Nanobody design against a plant ribosomal protein/NADH dehydrogenase domain-containing protein

Target sequence, from Mesangiospermae: MFLLQLLNLLRFLYIQRPERVRVEMAWRGNLSRNLKELRVLFCQTSPASAQTREFVQKNYKDLKTLNPRFPILIRECSGVEPQLWARYDMGMEKSVYLEGLTEPQITKMLEELVKGGVAAKA

Starting nanobody (VHH): QVQLQESGGGLVQAGGSLRLSCAASGSDVSEAWMTWYRQAPGKQREWVATMDDDGNINYASSVEGRFTLSRDNAKNTVYLQMNSLKPEDTAVYYCNLLRNLEDYWGQGTQVTVSS

Computed backbone of the complex, before any changes:
């Protein structure tokens, strides 16, 4: 596969999408630019993690495709509360608890974490 | 500095109602994610309800249909209306504000439901 040609095709297809879809997808390409690492913690079986498991199922492939060398760590641990962790420059970390959030809300929270790397620069 | 003040707790008989308030200062509740948690003695903290910054609301299955989360932006306050209360609802209720990736917590308000 010609990776550079594939990446250019993906960028071209992204630009050709309706404006609303382009705006909603724009931050997903910025994980590696804004973060050093993303960790997703959840329980494999608990109902409290069900929406977080769905979030991973739905979004992991697209995030990894758009950020191929960026570490996205999936940590399945028995009994753990579902959480997102973002690591930024200078050892800064932020986390959010995900219990009670739907998959779209978890996605929005990830967007906040990605954008927070720009705003939390201090 | 962001501060949260919960109020409205008390003793109520089963089947009764209470309204909890969480008044915020230092941040707008309309731009934050507002969550209620509760913790009974000897138990883990339990998520109750969340309102996101777009006004979408989710409830725990144990309270859905009985509890209603609402917001008054002019008073910078969120409310948890608790109807059809059960002894199982007895707990300290905590308000949480999440904005700009920072969590802020109130001191909690005690709710006691007698049988």
């Amino acid at each position: 596969m010609f990776l550079l040609q594939l990446l250019n095709l993906l960028r071209f297809l992204y630009i050709q999408r309706p404006e609303r879809v382009r705006v909603e997808m724009a931050w997903r390409g910025n994980l590696s630019r804004n973060l050093k690492e993303l960790r997703v913690l959840f329980c494999q079986t608990s109902p409290a993690s069900a929406q977080t498991r769905e979030f991973v199922q739905k979004n992991y492939k697209d995030l990894k495709t758009l950020n191929p060398r960026f570490p996205i760590l999936i940590r399945e641990c028995s009994g753990v509360e579902p959480q997102l962790w973002a690591r930024y420059d200078m050892g800064m970390e932020k986390s959010v608890y995900l219990e009670g959030l739907t998959e779209p809300q978890i996605t929005k929270m990830l967007e906040e974490l990605v954008k927070g790397g720009v705003a939390a620069k201090a | 500095q962001v501060q949260l003040q919960e109020s409205g707790g008390g003793l109520v008989q089963a089947g009764g109602s209470l309204r909890l308030s969480c008044a915020a200062s230092g941040s707008d509740v309309s731009e934050a994610w507002m969550t209620w948690y509760r913790q009974a003695p000897g138990k883990q903290r339990e998520w109750v309800a969340t309102m996101d910054d777009d006004g979408n609301i989710n409830y725990a299955s144990s309270v859905e249909g009985r509890f209603t989360l609402s917001r008054d932006n002019a008073k910078n306050t969120v409310y948890l209306q608790m109807n059809s209360l059960k002894p199982e609802d007895t707990a300290v209720y905590y308000c949480n504000l999440l904005r700009n990736l920072e969590d802020y917590w109130g001191q909690g308000t005690q709710v006691t439901v007698s049988s």

The site combines a target helix (Gln105, Lys108, Met109, Glu112, Leu113), a strand (Lys94 to Tyr97) and loop residues (Glu81, Glu99 to Thr102). The nanobody's CDR1 and CDR2 face mainly the helix, CDR3 reaches both helix and strand, and the framework meets the loops. Numbering is sequential along each chain, without an antibody scheme. All structures and binding effects here come from computer modelling, and none is measured.

The first variant is D52K in CDR2, where binder Asp52 hydrogen bonds to target Gln105. It ranks far lower than the start, and the model cannot place it reliably. A long, positive side chain may be unwelcome so near target Lys108.

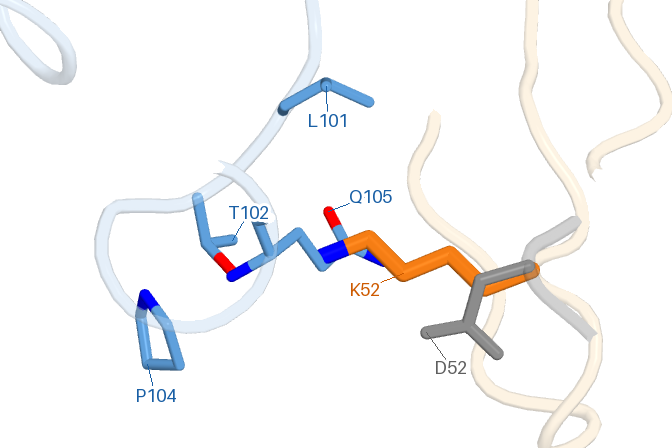
D52K overlaid on the earlier pose near target Gln105, with the old side chain gray, the new one orange and target residues blue. Only one of the repeated predictions is pictured each time, with dashes for its possible hydrogen bonds; the text follows the consensus of the predictions, so the two can differ.

D53S/L101F changes binder Asp53, which pairs with target Lys108 but lies near the like-charged Glu112, and binder Leu101, which rests on target Lys94, Glu112 and Leu113. The pair is expected to enhance affinity and becomes the best design so far. Ser53 and binder Trp33 hydrogen bond to target Glu112, while Phe101 spreads over target Leu84, Ala86, Lys94 to Val96 and Leu113. The ring may fill this largely nonpolar patch better, though this variant cannot separate the two mutations.

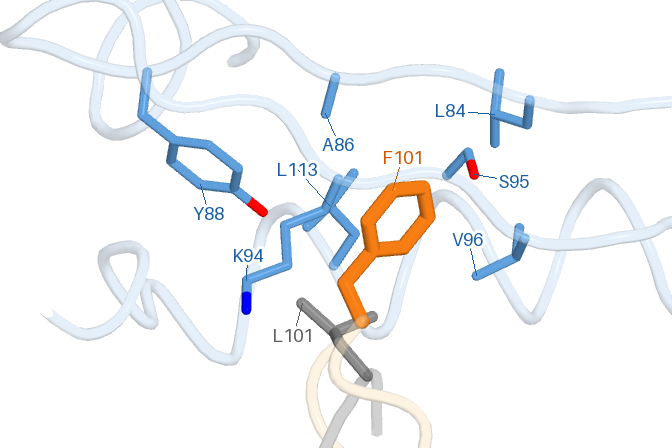
L101F among target Leu84, Ala86, Lys94, Val96 and Leu113.

T50I replaces binder Thr50, which lies against target Leu101. The ranking is about level, and Thr50 stays. Isoleucine also reaches target Gly100, but the extra nonpolar contact apparently adds little.

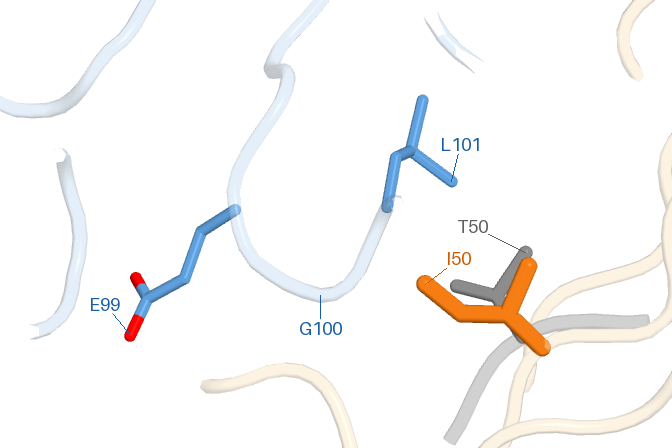
T50I beside target Glu99, Gly100 and Leu101.

N58Y alters binder Asn58, a hydrogen-bond partner of target Gln105. This variant ranks far lower and has no dependable pose. The ring is probably too bulky to stand in for a small amide.

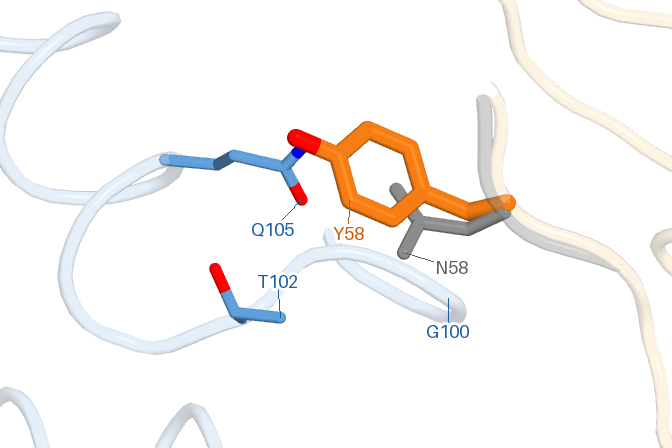
N58Y overlaid on the earlier pose near target Gly100, Thr102 and Gln105.

In CDR3, D103Y changes binder Asp103, which has no consistent target contact. It ranks higher and is carried forward. Tyr103 lies on target Val96 and Tyr97 and hydrogen bonds to the Tyr97 backbone, while binder Asn58 gains a bond to the target Gly100 backbone. The new hold on the strand seems to outweigh losses elsewhere, including the salt bridge from binder Arg45 to target Glu81.

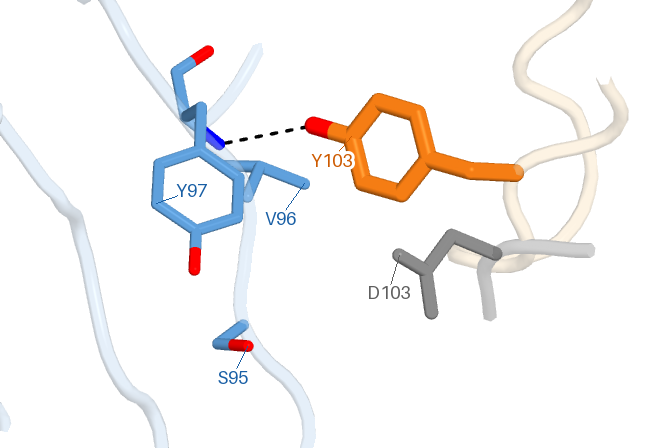
D103Y beside target Ser95, Val96 and Tyr97.

S53D reverts binder Ser53, which by now hydrogen bonds to target Lys108. The reversion is expected to enhance affinity and is kept. Asp53 regains its salt bridge with Lys108, evidently worth the proximity of target Glu112. This suggests that L101F drove the earlier paired gain.

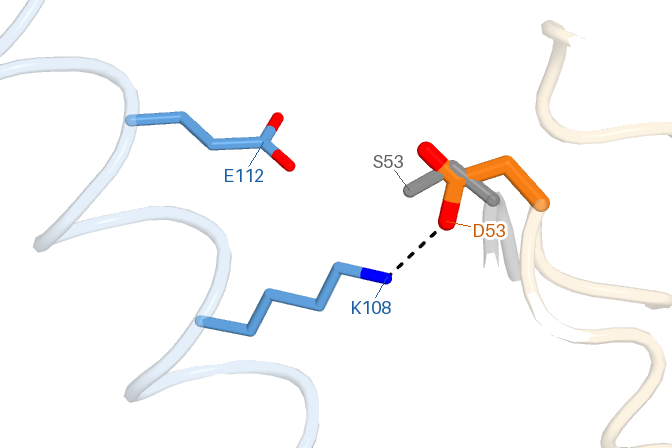
S53D with target Lys108 and Glu112.

D54Y replaces binder Asp54, another salt-bridge partner of target Lys108. Predicted affinity is essentially unchanged, and Asp54 stays. Tyrosine only grazes the lysine, so this bridge looks dispensable, perhaps because binder Asp53 already supplies a countercharge.

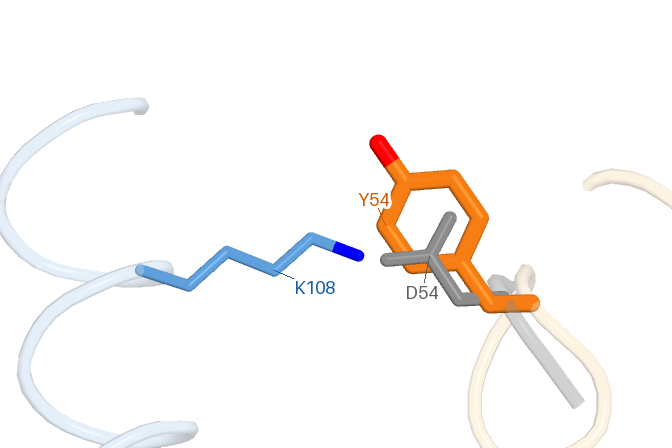
D54Y near target Lys108.

Y103H changes the binder tyrosine that covers target Val96 and Tyr97 and bonds to the Tyr97 backbone. It ranks far below the best design so far. Histidine makes the same contacts, and although binder Phe101 loses touch with target Glu112, other contacts appear. The contacts do not account for the drop.

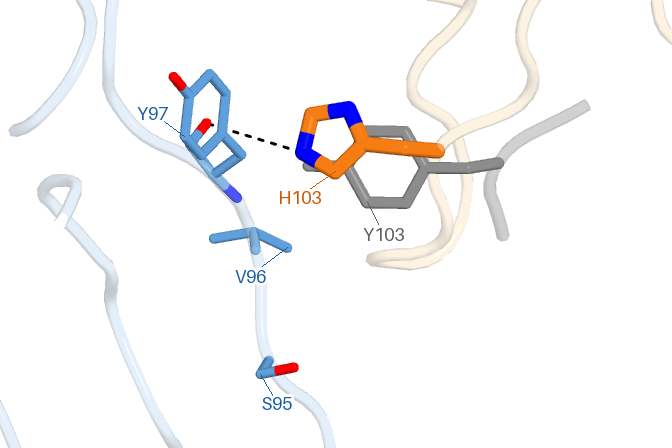
Y103H next to target Ser95, Val96 and Tyr97.

D52S acts on binder Asp52, still hydrogen bonded to target Gln105. The variant ranks higher and becomes the best design so far. Ser52 hardly reaches Gln105, so no new contact explains the gain. A neutral residue may ease crowding of negative charge beside binder Asp53 and Asp54, or cost less to strip of water.

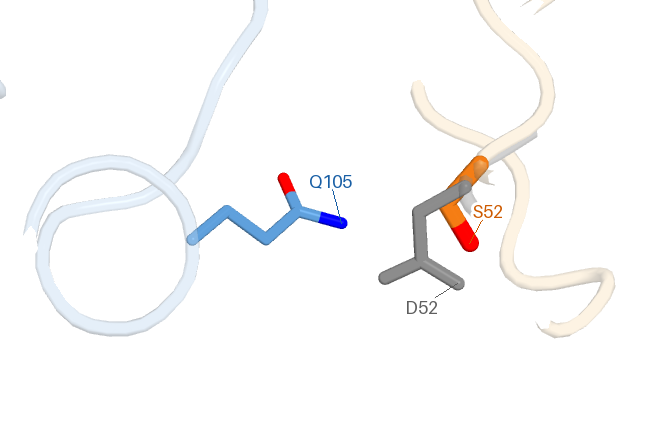
D52S near target Gln105.

D53Y replaces the binder aspartate that pairs with target Lys108 close to Glu112. It is expected to reduce affinity, so Asp53 remains. Tyrosine leans on Glu112 and hydrogen bonds to it, but as with serine, a neutral contact seems worth less than the salt bridge.

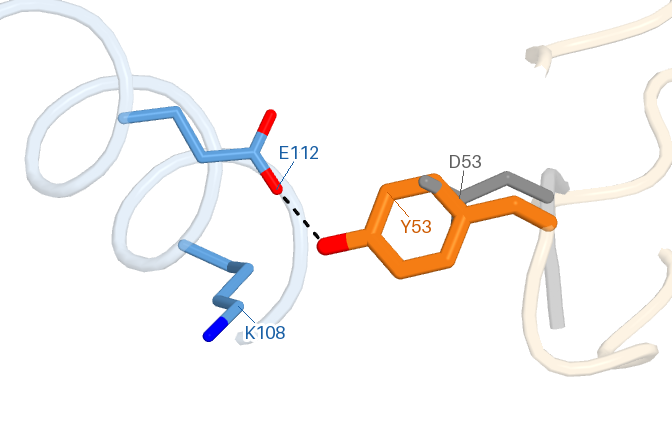
D53Y with target Lys108 and Glu112.

N56V changes binder Asn56, which only brushes target Gln105. The two designs rank about equally, and Asn56 is retained. Valine is just as peripheral, which probably explains the indifference.

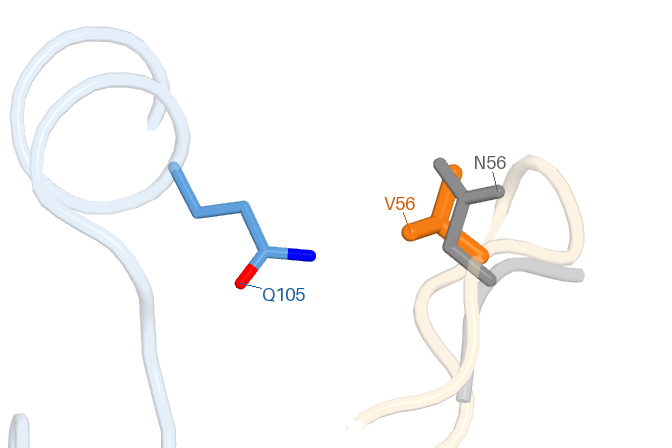
N56V near target Gln105.

F101Y adds a hydroxyl to binder Phe101, now seated against target Lys94, Val96, Met109, Glu112 and Leu113. This is expected to reduce affinity sharply. Tyrosine hydrogen bonds to the backbone of Glu112 and Leu113 but loses Met109. The hydroxyl may pull the ring out of its nonpolar seat, or be costly to bury.

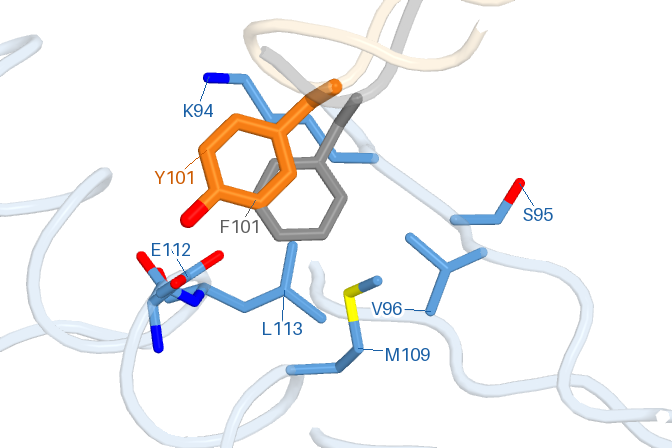
F101Y among target Lys94, Val96, Met109, Glu112 and Leu113.

Y103R puts arginine in place of binder Tyr103, with its packing on target Val96 and Tyr97 and its backbone hydrogen bond. The variant ranks lower. Arginine still touches Tyr97 but leaves Val96 and bonds to the target Ser95 backbone instead, likely a poorer fit to the strand.

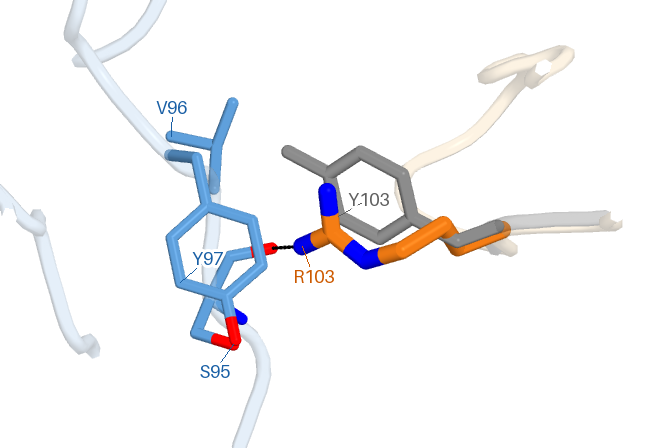
Y103R beside target Ser95, Val96 and Tyr97.

Y103W sets a larger ring at the same binder position on target Val96 and Tyr97. A large reduction in affinity is expected. Tryptophan keeps the packing but lacks the bond to the Tyr97 backbone, suggesting that aromatic surface alone is insufficient.

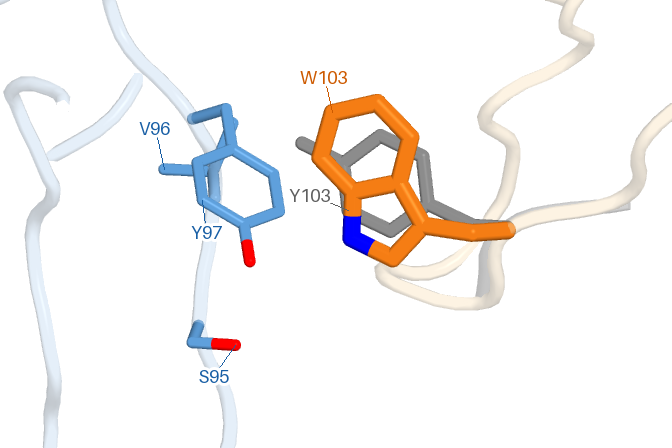
Y103W next to target Ser95, Val96 and Tyr97.

Y103F removes just the hydroxyl from binder Tyr103, at the same strand contact. It ranks far lower, with no well-defined binding mode. The hydroxyl therefore appears important. Since histidine also bonds to the backbone and still falls far short, tyrosine's exact reach and shape probably matter too.

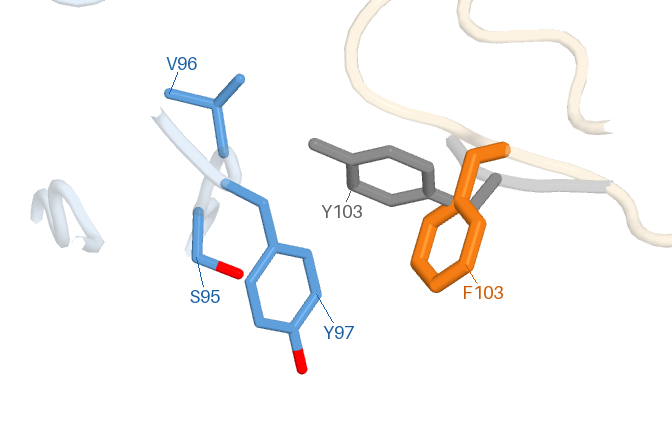
Y103F overlaid on the earlier pose near target Ser95, Val96 and Tyr97.

N58H replaces binder Asn58, which hydrogen bonds to target Gln105 and the Gly100 backbone. It is expected to reduce affinity greatly. Histidine loses these bonds and only skims Gly100, so even a small polar ring seems unable to match the amide's geometry.

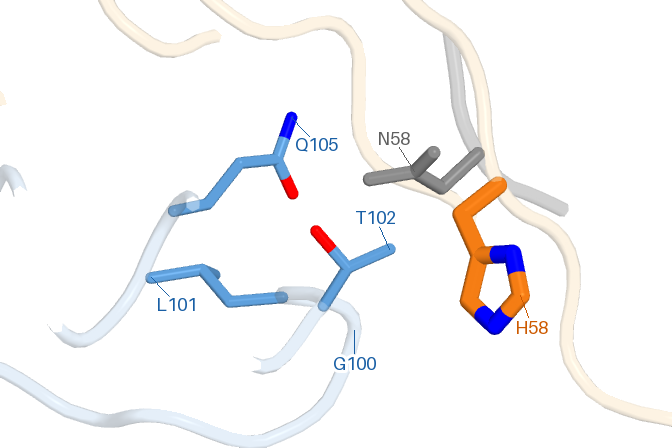
N58H near target Gly100, Leu101, Thr102 and Gln105.

W33F/S52L changes binder Trp33, which covers target Leu101, Gln105 and Met109, and binder Ser52, at the fringe of Gln105. The ranking hardly moves, and neither mutation is adopted. Phe33 keeps Leu101 and Met109, while Leu52 meets Leu101 and Gln105. Leucine may fill space left by the smaller ring, though their separate effects are unknown.

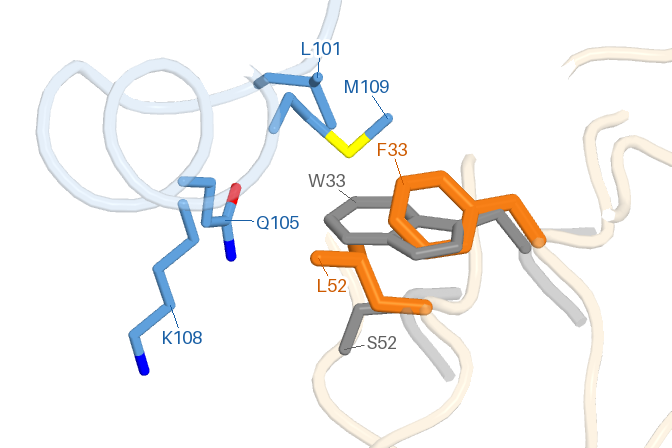
W33F/S52L beside target Leu101, Gln105, Lys108 and Met109.

N58P/F101E alters binder Asn58, bonded to target Gly100 and Gln105, and binder Phe101, lodged between the target's strand and helix. The pair ranks far lower, and the model finds no convincing pose. Proline lacks the amide side chain, and glutamate would bring negative charge to a largely nonpolar patch near target Glu112. Either could be responsible.

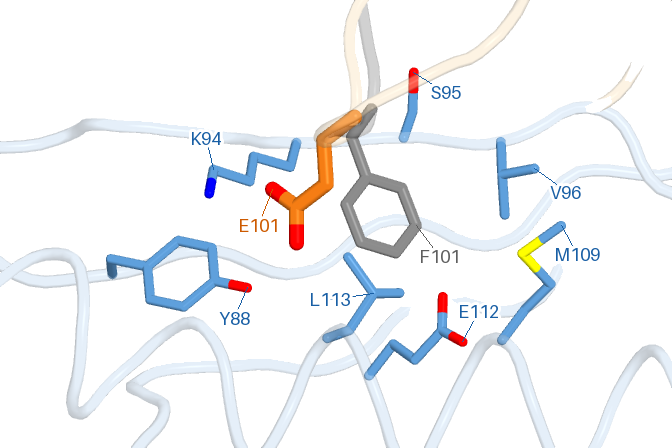
F101E overlaid on the earlier pose among target Lys94, Val96, Met109, Glu112 and Leu113.

The best design overall is D52S/L101F/D103Y. It ranks far higher than the start, and its interface is predicted with confidence.

Final sequence: QVQLQESGGGLVQAGGSLRLSCAASGSDVSEAWMTWYRQAPGKQREWVATMSDDGNINYASSVEGRFTLSRDNAKNTVYLQMNSLKPEDTAVYYCNLLRNFEYYWGQGTQVTVSS

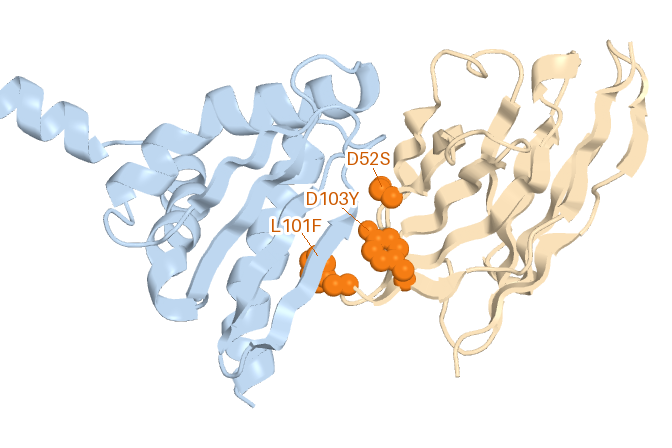
The final complex, with the target pale blue, the binder pale orange and side chains that differ from the start as orange spheres.

The predictions favor a binder that grips this target's strand and helix with two particular CDR3 rings. Position 101 does best with phenylalanine, nonpolar and set against target Val96, Met109 and Leu113. Position 103 does best with tyrosine, which both covers target Val96 and Tyr97 and bonds to the backbone. In CDR2, the model prefers asparagine at 58 for target Gly100 and Gln105, aspartate at 53 for target Lys108, and a neutral residue such as serine at 52.

Binder Trp33 covers target Leu101 and Met109, and phenylalanine is tolerated there alongside Leu52. Framework Trp47 on target Glu99 and Gly100, and Arg45 paired with target Glu81, complete the modelled interface but are untested. Binder positions 50, 54 and 56 accept the substitutions tried without benefit. The predictions argue against lysine at 52, giving up the charge at 53, rings at 58, a hydroxyl on the ring at 101, and even close relatives of tyrosine at 103.